# Redesigning a nanobody's contacts with ribonuclease P protein component 2

The target is ribonuclease P protein component 2 from the Asgard group; the sequence shown may be one domain of it.

Target sequence: MKAEKHRYIAFEIISKINEITEEKLLNTIWHQLYTLYGEHGTSKMGLWLMNFDPKNKKGILRCNLKELDKLRTALATITSFDRKKQPEVIFYIIGISGTIKTIKEKYFLEK

Starting nanobody, the first reference, numbered sequentially along the chain: DVQLVESGGGLVQPGGSLRLSCAASESISSDMILAWYRQGPGEQRELVAVIFGDGVLHYADSVKGRFTISRDNAKNMVYLLMSNLRPEDTAVYYCNRKSRRPWGQGTQVTVSS

Folding the sequences together gives this model.
Amino acid sequence: MKAEKHRYIAFEIISKINEITEEKLLNTIWHQLYTLYGEHGTSKMGLWLMNFDPKNKKGILRCNLKELDKLRTALATITSFDRKKQPEVIFYIIGISGTIKTIKEKYFLEK
Amino acid sequence: DVQLVESGGGLVQPGGSLRLSCAASESISSDMILAWYRQGPGEQRELVAVIFGDGVLHYADSVKGRFTISRDNAKNMVYLLMSNLRPEDTAVYYCNRKSRRPWGQGTQVTVSS
Repeated sequence: MKAEKHRYIAFEIISKINEITEEKLLNTIWHQLYTLYGEHGTSKMGLWLMNFDPKNKKGILRCNLKELDKLRTALATITSFDRKKQPEVIFYIIGISGTIKTIKEKYFLEK
Repeated sequence: DVQLVESGGGLVQPGGSLRLSCAASESISSDMILAWYRQGPGEQRELVAVIFGDGVLHYADSVKGRFTISRDNAKNMVYLLMSNLRPEDTAVYYCNRKSRRPWGQGTQVTVSS
């Protein structure tokens, strides 16, 4: 069987930006992944945005287990949206888990 | 939410060409990452091509040099121009935003002599 194992990453974006949309978030993450790893390196990411609060800038991403380090590196190296040169964001990883239940119970406690 | 409807599929001979179209129900923003995927008989759905709002393009190795993705935000359209088609390109083709659901019904492309 070829079942993919997944990892869930709870994150917060620290920024002066008032609100970040899901589409701008995904655009920025995917652009960074392609920049770092190319087409071949990103082909198996399995990236999904499971939950995201645009105003509080907190959310949960899912990726394939084998691709976790690529996602962590992409998040750590993003400094801005819209490819601006001035740093305006920091991605803070709150926690990582193999199940969405655990990540919601352990790291969010809200909702 | 944004619905994407695929069209333009059909039966074509090996070596032929076909242009697929994808119509969006709402305005396509520059933040949307648009992509074509395909699923062959008994296979998993795979990414074929990606286009960012700034014009950056990415292709699967299997179609590079033969397929061209494009977007027309003013018309809410995404296209896939397929050239030099091969039997292994036979699949249902889907248009979607990257990392988004739900999938449309897709459009069947069959390459057969």

Every structure and every outcome here is computed: a structure prediction model scores the modelled interface, and no experiment has confirmed any of it.

## CDR2 and CDR3 around the target's Trp30

Rank the candidate carrying p.Phe52Leu and p.Lys98Pro against the reference: which is predicted to bind the target more strongly?

Result: The candidate, by a large predicted margin, and it becomes the reference. In CDR2, Phe52 packs against the target's Trp30, His31 and Tyr34; Leu52 keeps the first two. In CDR3, Lys98 lies on Trp30 and Tyr34, while Pro98 touches Trp30 and Trp48 and forms a backbone-to-backbone hydrogen bond with Leu49. Nonpolar proline probably suits the two tryptophans better than charged lysine, but the mutations come together, so neither can claim the gain.

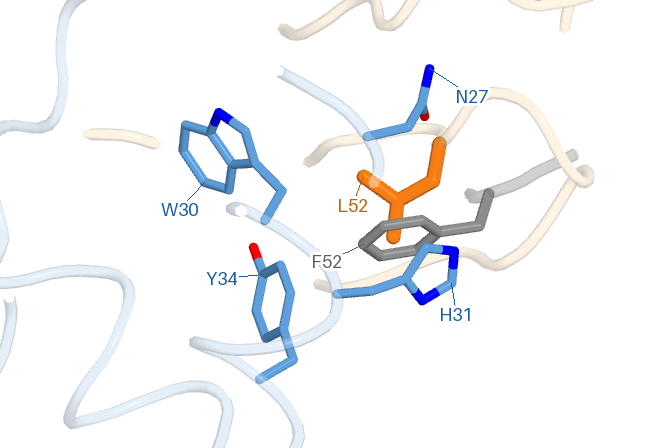
Close-up of p.Phe52Leu with target residues Asn27, Trp30, His31 and Tyr34; the old side chain is gray, the new one orange and the target's residues blue. Dashes in these pictures mark polar contacts in a single prediction; the discussion ignores those that don't recur across predictions.

If p.Asn96Tyr were made in CDR3, would predicted binding to the target suffer?

Result: Yes, and by a lot; the reference stays. Asn96 packs on the target's Trp48. Tyr96 reaches both Trp30 and Trp48 and adds a side-chain hydrogen bond to the backbone of Leu47. Yet its neighbors pay: Pro98 leaves Trp48, and Ser99 loses its backbone hydrogen bond to that residue. A likely reason is size, with the bulky tyrosine crowding out contacts the loop already has.

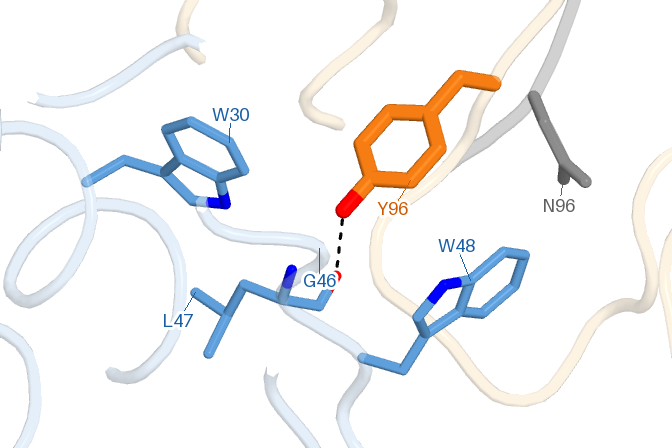
Close-up of p.Asn96Tyr with target residues Trp30, Gly46, Leu47 and Trp48.

Tell me plainly whether p.Pro98Arg, in CDR3, helps or harms the binder's predicted binding.

Result: It harms it, severely, and the reference is unchanged. Pro98 packs on the target's Trp30 and Trp48 and shares a backbone hydrogen bond with Leu49. Arg98 abandons all three, turning to salt bridges with Glu22 and Glu23 and packing on Leu26. Arg97 also loses its own salt bridge with Glu22. The new charge pairs seem not to repay the lost aromatic contacts, perhaps because they partly duplicate what Arg97 offers.

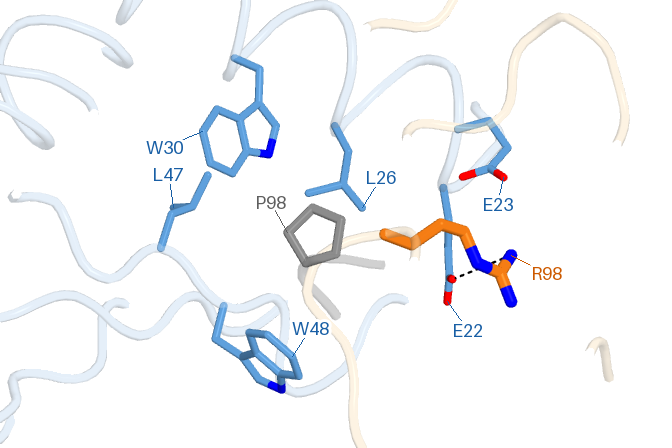
Close-up of p.Pro98Arg with target residues Glu22, Glu23, Leu26, Trp30, Leu47 and Trp48.

Rank p.Ser99Gly, one step along CDR3, against the reference: which is expected to bind more strongly?

Result: The reference; the candidate is predicted to be plainly weaker and is dropped. Ser99 makes a backbone hydrogen bond to the target's Trp48, whereas Gly99 makes one with Leu49 instead. Around it, Pro98 loses Trp48 and its own bond with Leu49, and Arg97 loses its salt bridge with Glu22. Glycine, having no side chain, is more flexible, which may let this stretch of loop shift.

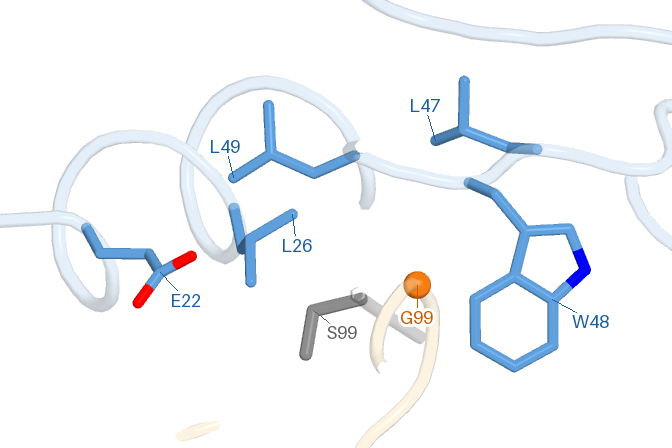
Close-up of p.Ser99Gly with target residues Glu22, Leu26, Leu47, Trp48 and Leu49.

## CDR1 by Glu23, and CDR3 by the tryptophans

If p.Asp31Arg were made in CDR1, would predicted binding suffer?

Result: No, it would hold about steady, so the reference is kept. Asp31 packs on the target's Glu23 and makes a backbone hydrogen bond to Asn27. Arg31 gives up the packing but keeps the bond. Since that bond comes from the binder's backbone, it probably depends little on which side chain is present. Arginine could in principle pair with Glu23, but the model shows no salt bridge.

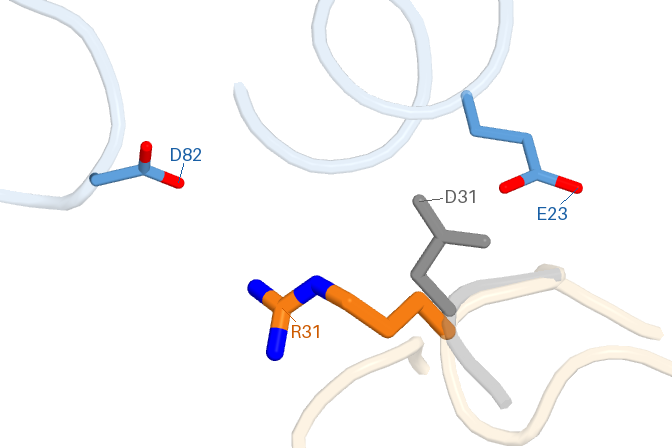
Close-up of p.Asp31Arg with target residues Glu23 and Asp82.

Tell me plainly whether p.Pro98Leu, back in CDR3, helps or harms predicted binding.

Result: It harms it, by a large margin, and the reference stands. Pro98 has its packing on the target's Trp30 and Trp48 and its backbone bond with Leu49. For Leu98 the model settles on no dependable placement, so there are no new contacts to compare and the cause stays open. Leucine is nonpolar too, which suggests that greasiness alone is not enough here.

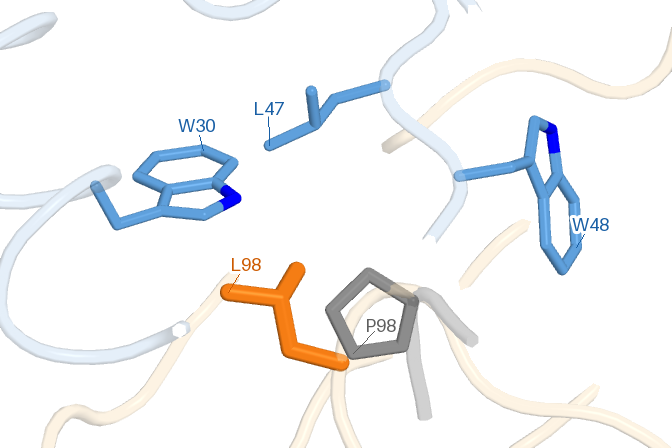
Close-up of p.Pro98Leu with target residues Trp30, Leu47 and Trp48.

Rank p.Pro98Phe against the reference: which is predicted to bind the target more strongly?

Result: The reference, by a wide predicted margin; it carries on. The same proline contacts, with Trp30, Trp48 and Leu49 of the target, are at stake. An aromatic ring might look natural beside two tryptophans, yet once more the model cannot place the candidate with confidence. No contacts are available to explain the drop.

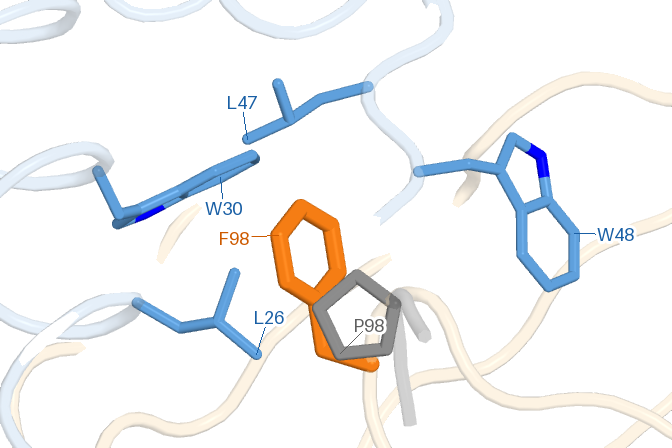
Close-up of p.Pro98Phe with target residues Leu26, Trp30, Leu47 and Trp48.

## CDR2 near Tyr34, and CDR3 along the strand

If p.His58Val were made in CDR2, would predicted binding to the target suffer?

Result: No, it would improve, and the candidate becomes the reference. His58 packs on the target's Tyr34 and Glu39 and hydrogen-bonds to Glu39. Val58 drops Glu39, stays on Tyr34 and adds Thr42 and Ser43. The likely reason is that a compact nonpolar side chain fits this patch better than a polar ring, even at the cost of a hydrogen bond.

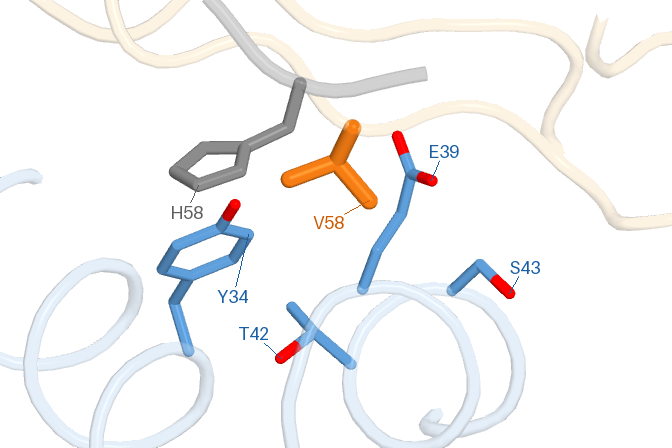
Close-up of p.His58Val with target residues Tyr34, Glu39, Thr42 and Ser43.

Tell me plainly whether p.Ser99Thr, in CDR3, helps or harms predicted binding.

Result: Neither, really; the two look equivalent and the reference is retained. Ser99 hydrogen-bonds to the target's Glu22, packs on Leu49 and makes a backbone hydrogen bond to Trp48. Thr99 keeps the backbone bond and packs on Glu22, but loses the other two contacts. Threonine is also small and carries a hydroxyl, which may be why the swap is tolerated.

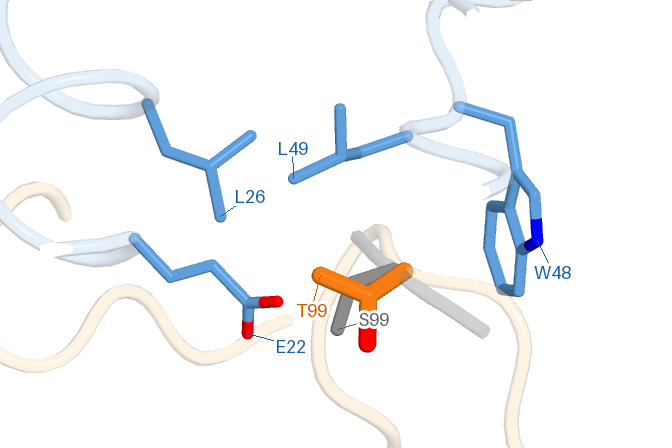
Close-up of p.Ser99Thr with target residues Glu22, Leu26, Trp48 and Leu49.

Rank p.Val58Gly, in CDR2, against the reference: which is expected to bind more strongly?

Result: The reference, and the predicted gap is large, so the candidate goes no further. Val58 packs on the target's Tyr34, Thr42 and Ser43. Gly58 is left with only faint contact to Tyr34 and Glu39. With no side chain, glycine has nothing to fill the space valine occupies, which probably accounts for much of the loss.

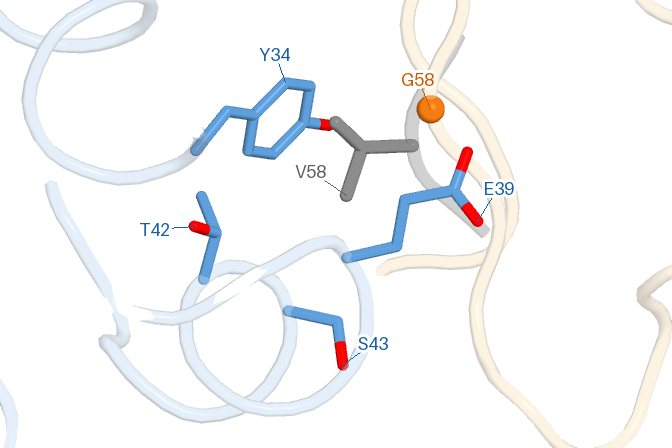
Close-up of p.Val58Gly with target residues Tyr34, Glu39, Thr42 and Ser43.

If p.Val58Ala were made at the same CDR2 position, would predicted binding suffer?

Result: Yes, plainly, though less drastically than with glycine; the reference remains. Ala58 makes only slight contact with the target's Glu39 and Thr42, and the packing on Tyr34 and Ser43 is gone. Alanine is nonpolar like valine but smaller, so size appears to matter here as well as polarity.

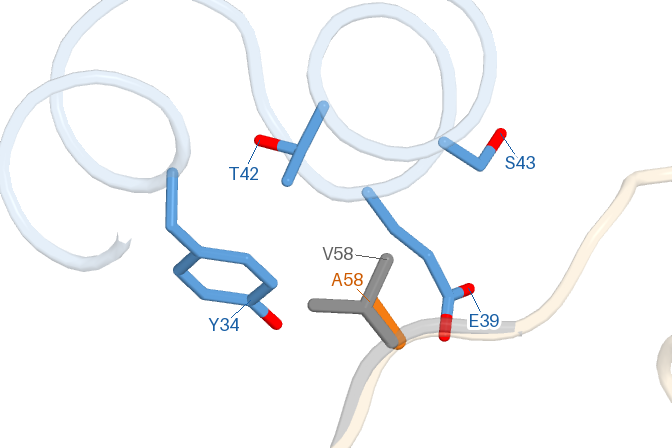
Close-up of p.Val58Ala with target residues Tyr34, Glu39, Thr42 and Ser43.

Tell me plainly whether p.Arg100Trp, in CDR3, helps or harms predicted binding.

Result: It helps, and the candidate becomes the reference. Arg100 packs on the target's Met50 and shares a backbone hydrogen bond with Leu49. Trp100 keeps both and extends its packing to Asn51. In this reference Arg100 makes no salt bridge, so no charge pair is given up. Tryptophan's broad aromatic surface probably covers more of the strand.

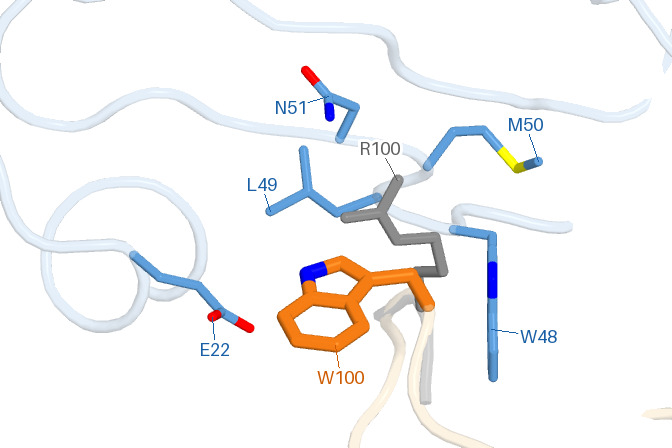
Close-up of p.Arg100Trp with target residues Glu22, Trp48, Leu49, Met50 and Asn51.

## CDR1 and CDR3 changed together

Rank the candidate with p.Ile33Pro and p.Ser99Gly against the reference: which is predicted to bind more strongly?

Result: The reference, by a large predicted margin, and it stays. In CDR1, Ile33 packs on the target's Leu26, Asn27 and Trp30; Pro33 keeps only Asn27. In CDR3, Ser99 loses its hydrogen bond to Glu22 and its packing on Leu49, leaving Gly99 with marginal contact. Asp31 also drops Glu23 and Asn27. Alone, in an earlier reference, p.Ser99Gly brought a smaller drop, so Pro33 may add harm, but this pair cannot prove it.

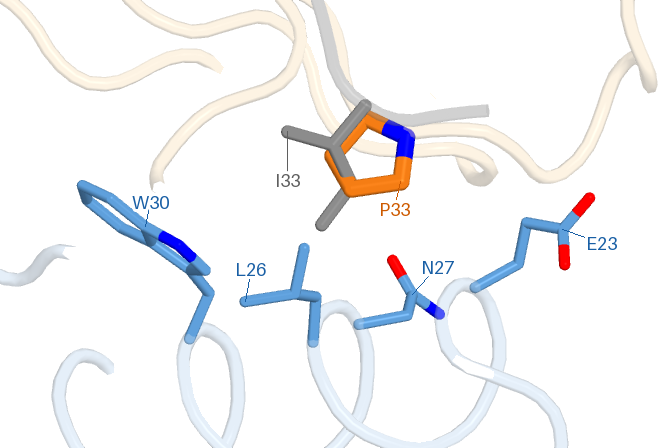
Close-up of p.Ile33Pro with target residues Glu23, Leu26, Asn27 and Trp30.

If p.Asp31Met and p.Ser99Gly were made together, would predicted binding suffer?

Result: Yes, plainly, and the reference is kept. Met31, in CDR1, has little left of the contact with the target's Glu23 and loses the backbone bond to Asn27. Gly99 again gives up Glu22 and most of Leu49. Nearby, Arg97 loses its salt bridge with Glu22, and Pro98 and Trp100 lose their backbone bonds with Leu49. The shares cannot be separated, though glycine alone was already unfavorable in an earlier reference.

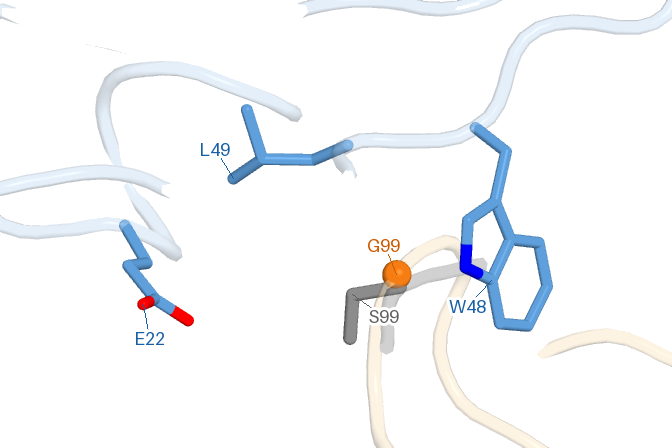
Close-up of p.Ser99Gly with target residues Glu22, Trp48 and Leu49.

## CDR2 and CDR3 across helix and strand

Tell me plainly whether p.Asp54Glu together with p.Pro98Phe helps or harms predicted binding.

Result: The pair harms it, plainly, so the reference holds. In CDR2, Asp54 packs on and hydrogen-bonds to the target's His31; Glu54 trades this for a salt bridge with Arg83. In CDR3, Phe98 now has a modelled position, on Trp30 and Trp48, and keeps the backbone bond with Leu49. These contacts do not explain the decline, and neither mutation can be blamed on its own.

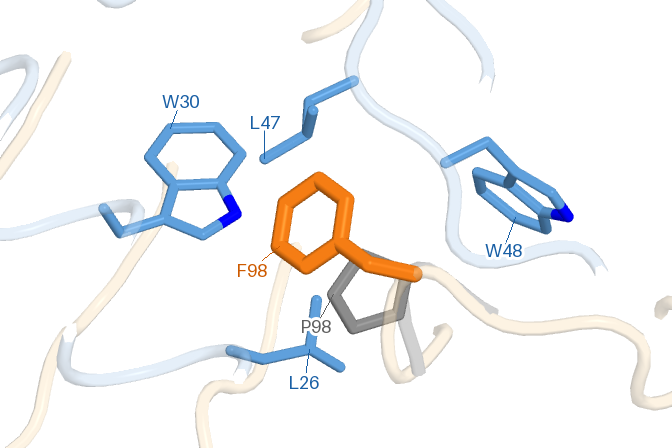
Close-up of p.Pro98Phe with target residues Leu26, Trp30, Leu47 and Trp48.

Rank p.Arg97Gly, in CDR3, against the reference: which is expected to bind more strongly?

Result: The reference; the candidate is predicted to be plainly weaker and is set aside. Arg97 forms salt bridges with the target's Glu22 and Glu23. Gly97 merely grazes Trp48, and Arg101 loses its salt bridge with Glu22 too. The probable reason is charge: two acidic residues lose their positive partner.

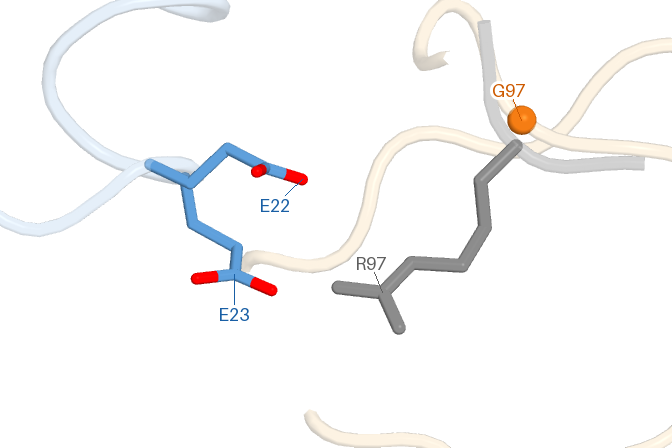
Close-up of p.Arg97Gly with target residues Glu22 and Glu23.

## CDR2 along the target's helices

If p.Gly53Glu were made in CDR2, would predicted binding suffer?

Result: No, it would stay about level, and the reference is unchanged. Gly53 makes a backbone hydrogen bond to the target's Asn27. Glu53 keeps it and adds packing on Asn27, a hydrogen bond to His31 and a salt bridge with Arg83. The contacts do not show why so many additions bring no predicted gain.

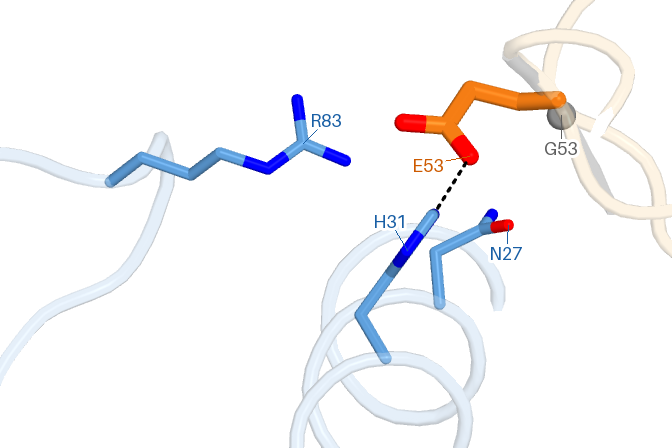
Close-up of p.Gly53Glu with target residues Asn27, His31 and Arg83.

Tell me plainly whether p.Tyr59Gln, in CDR2, helps or harms predicted binding.

Result: Neither, really; the reference stays in place. Tyr59 packs on the target's Glu39 and makes a backbone hydrogen bond to it. Gln59 loses the packing but keeps the bond, which the backbone supplies. That probably explains why the side chain matters little.

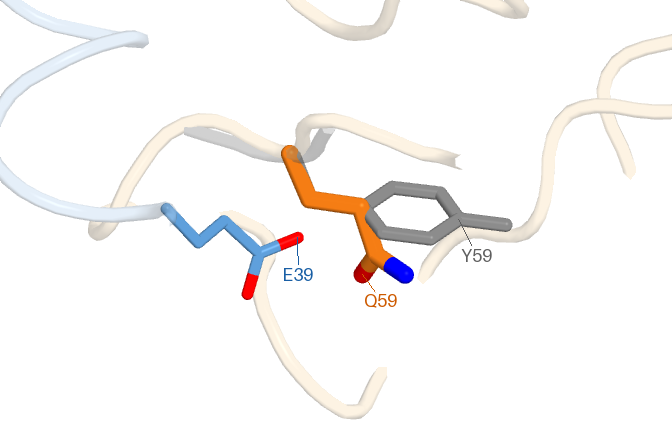
Close-up of p.Tyr59Gln with target residue Glu39.

Rank p.Asp54Asn, also in CDR2, against the reference: which is predicted to bind the target more strongly?

Result: Neither; they look equivalent, and the reference is kept. Asp54 and Asn54 both pack on the target's His31 and hydrogen-bond to it. The two side chains are close in size and both polar, so the negative charge seems unnecessary here.

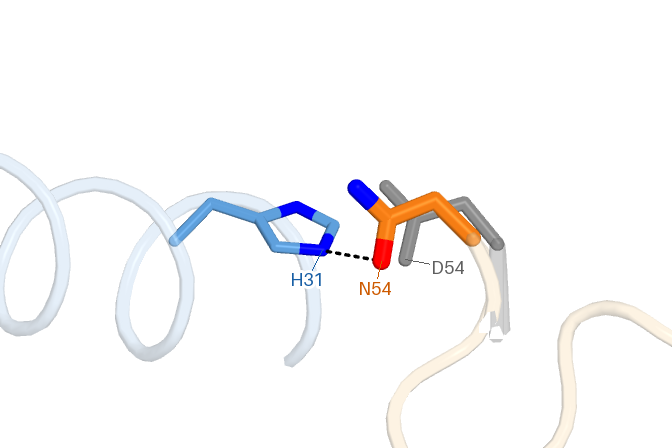
Close-up of p.Asp54Asn with target residue His31.

The best design overall is the reference that carries p.Phe52Leu, p.Lys98Pro, p.His58Val and p.Arg100Trp, predicted to bind far more strongly than the starting nanobody.

Final sequence: DVQLVESGGGLVQPGGSLRLSCAASESISSDMILAWYRQGPGEQRELVAVILGDGVLVYADSVKGRFTISRDNAKNMVYLLMSNLRPEDTAVYYCNRPSWRPWGQGTQVTVSS

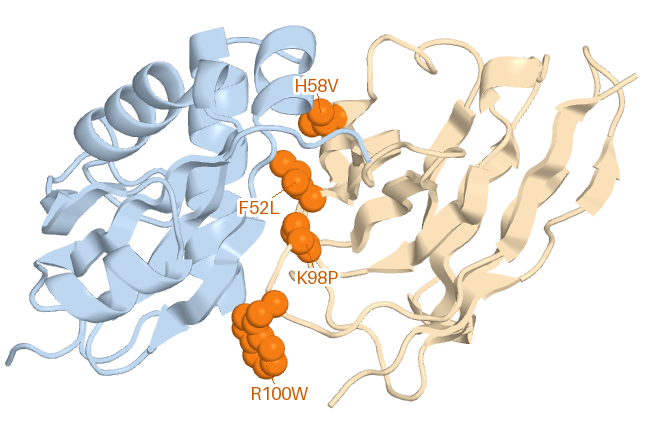
The whole final complex, with the target pale blue, the binder pale orange and the side chains that differ from the start shown as orange spheres.

## What this target wants from a binder

The predictions favor a CDR3 that meets both the target's acidic helix and its strand. Position 98 favors proline, beside Trp30 and bonded through the backbone to Leu49; arginine, leucine and phenylalanine each fall far behind when tried alone. Position 97 favors a positive charge facing Glu22 and Glu23. Position 100 favors a broad aromatic side chain over Met50 and Asn51. Position 99 accepts serine or threonine, while glycine is best avoided, and a bulky tyrosine at 96 looks costly.

In CDR2, position 58 favors valine against Tyr34, Thr42 and Ser43: histidine is less favorable, alanine too small and glycine worse still. Leucine at 52 sits well on Trp30 and His31, but its share of the first gain is unknown. In CDR1, Ile33 appears worth keeping, though its replacement was only tried alongside another mutation.

Elsewhere there is room to vary. The single changes tried at 31, 53, 54 and 59 leave predicted binding about level, and at 31, 53 and 59 a backbone hydrogen bond survives the swap. The broader lesson is to protect the contacts that neighboring residues already make, because an added hydrogen bond or salt bridge does not by itself promise a better prediction.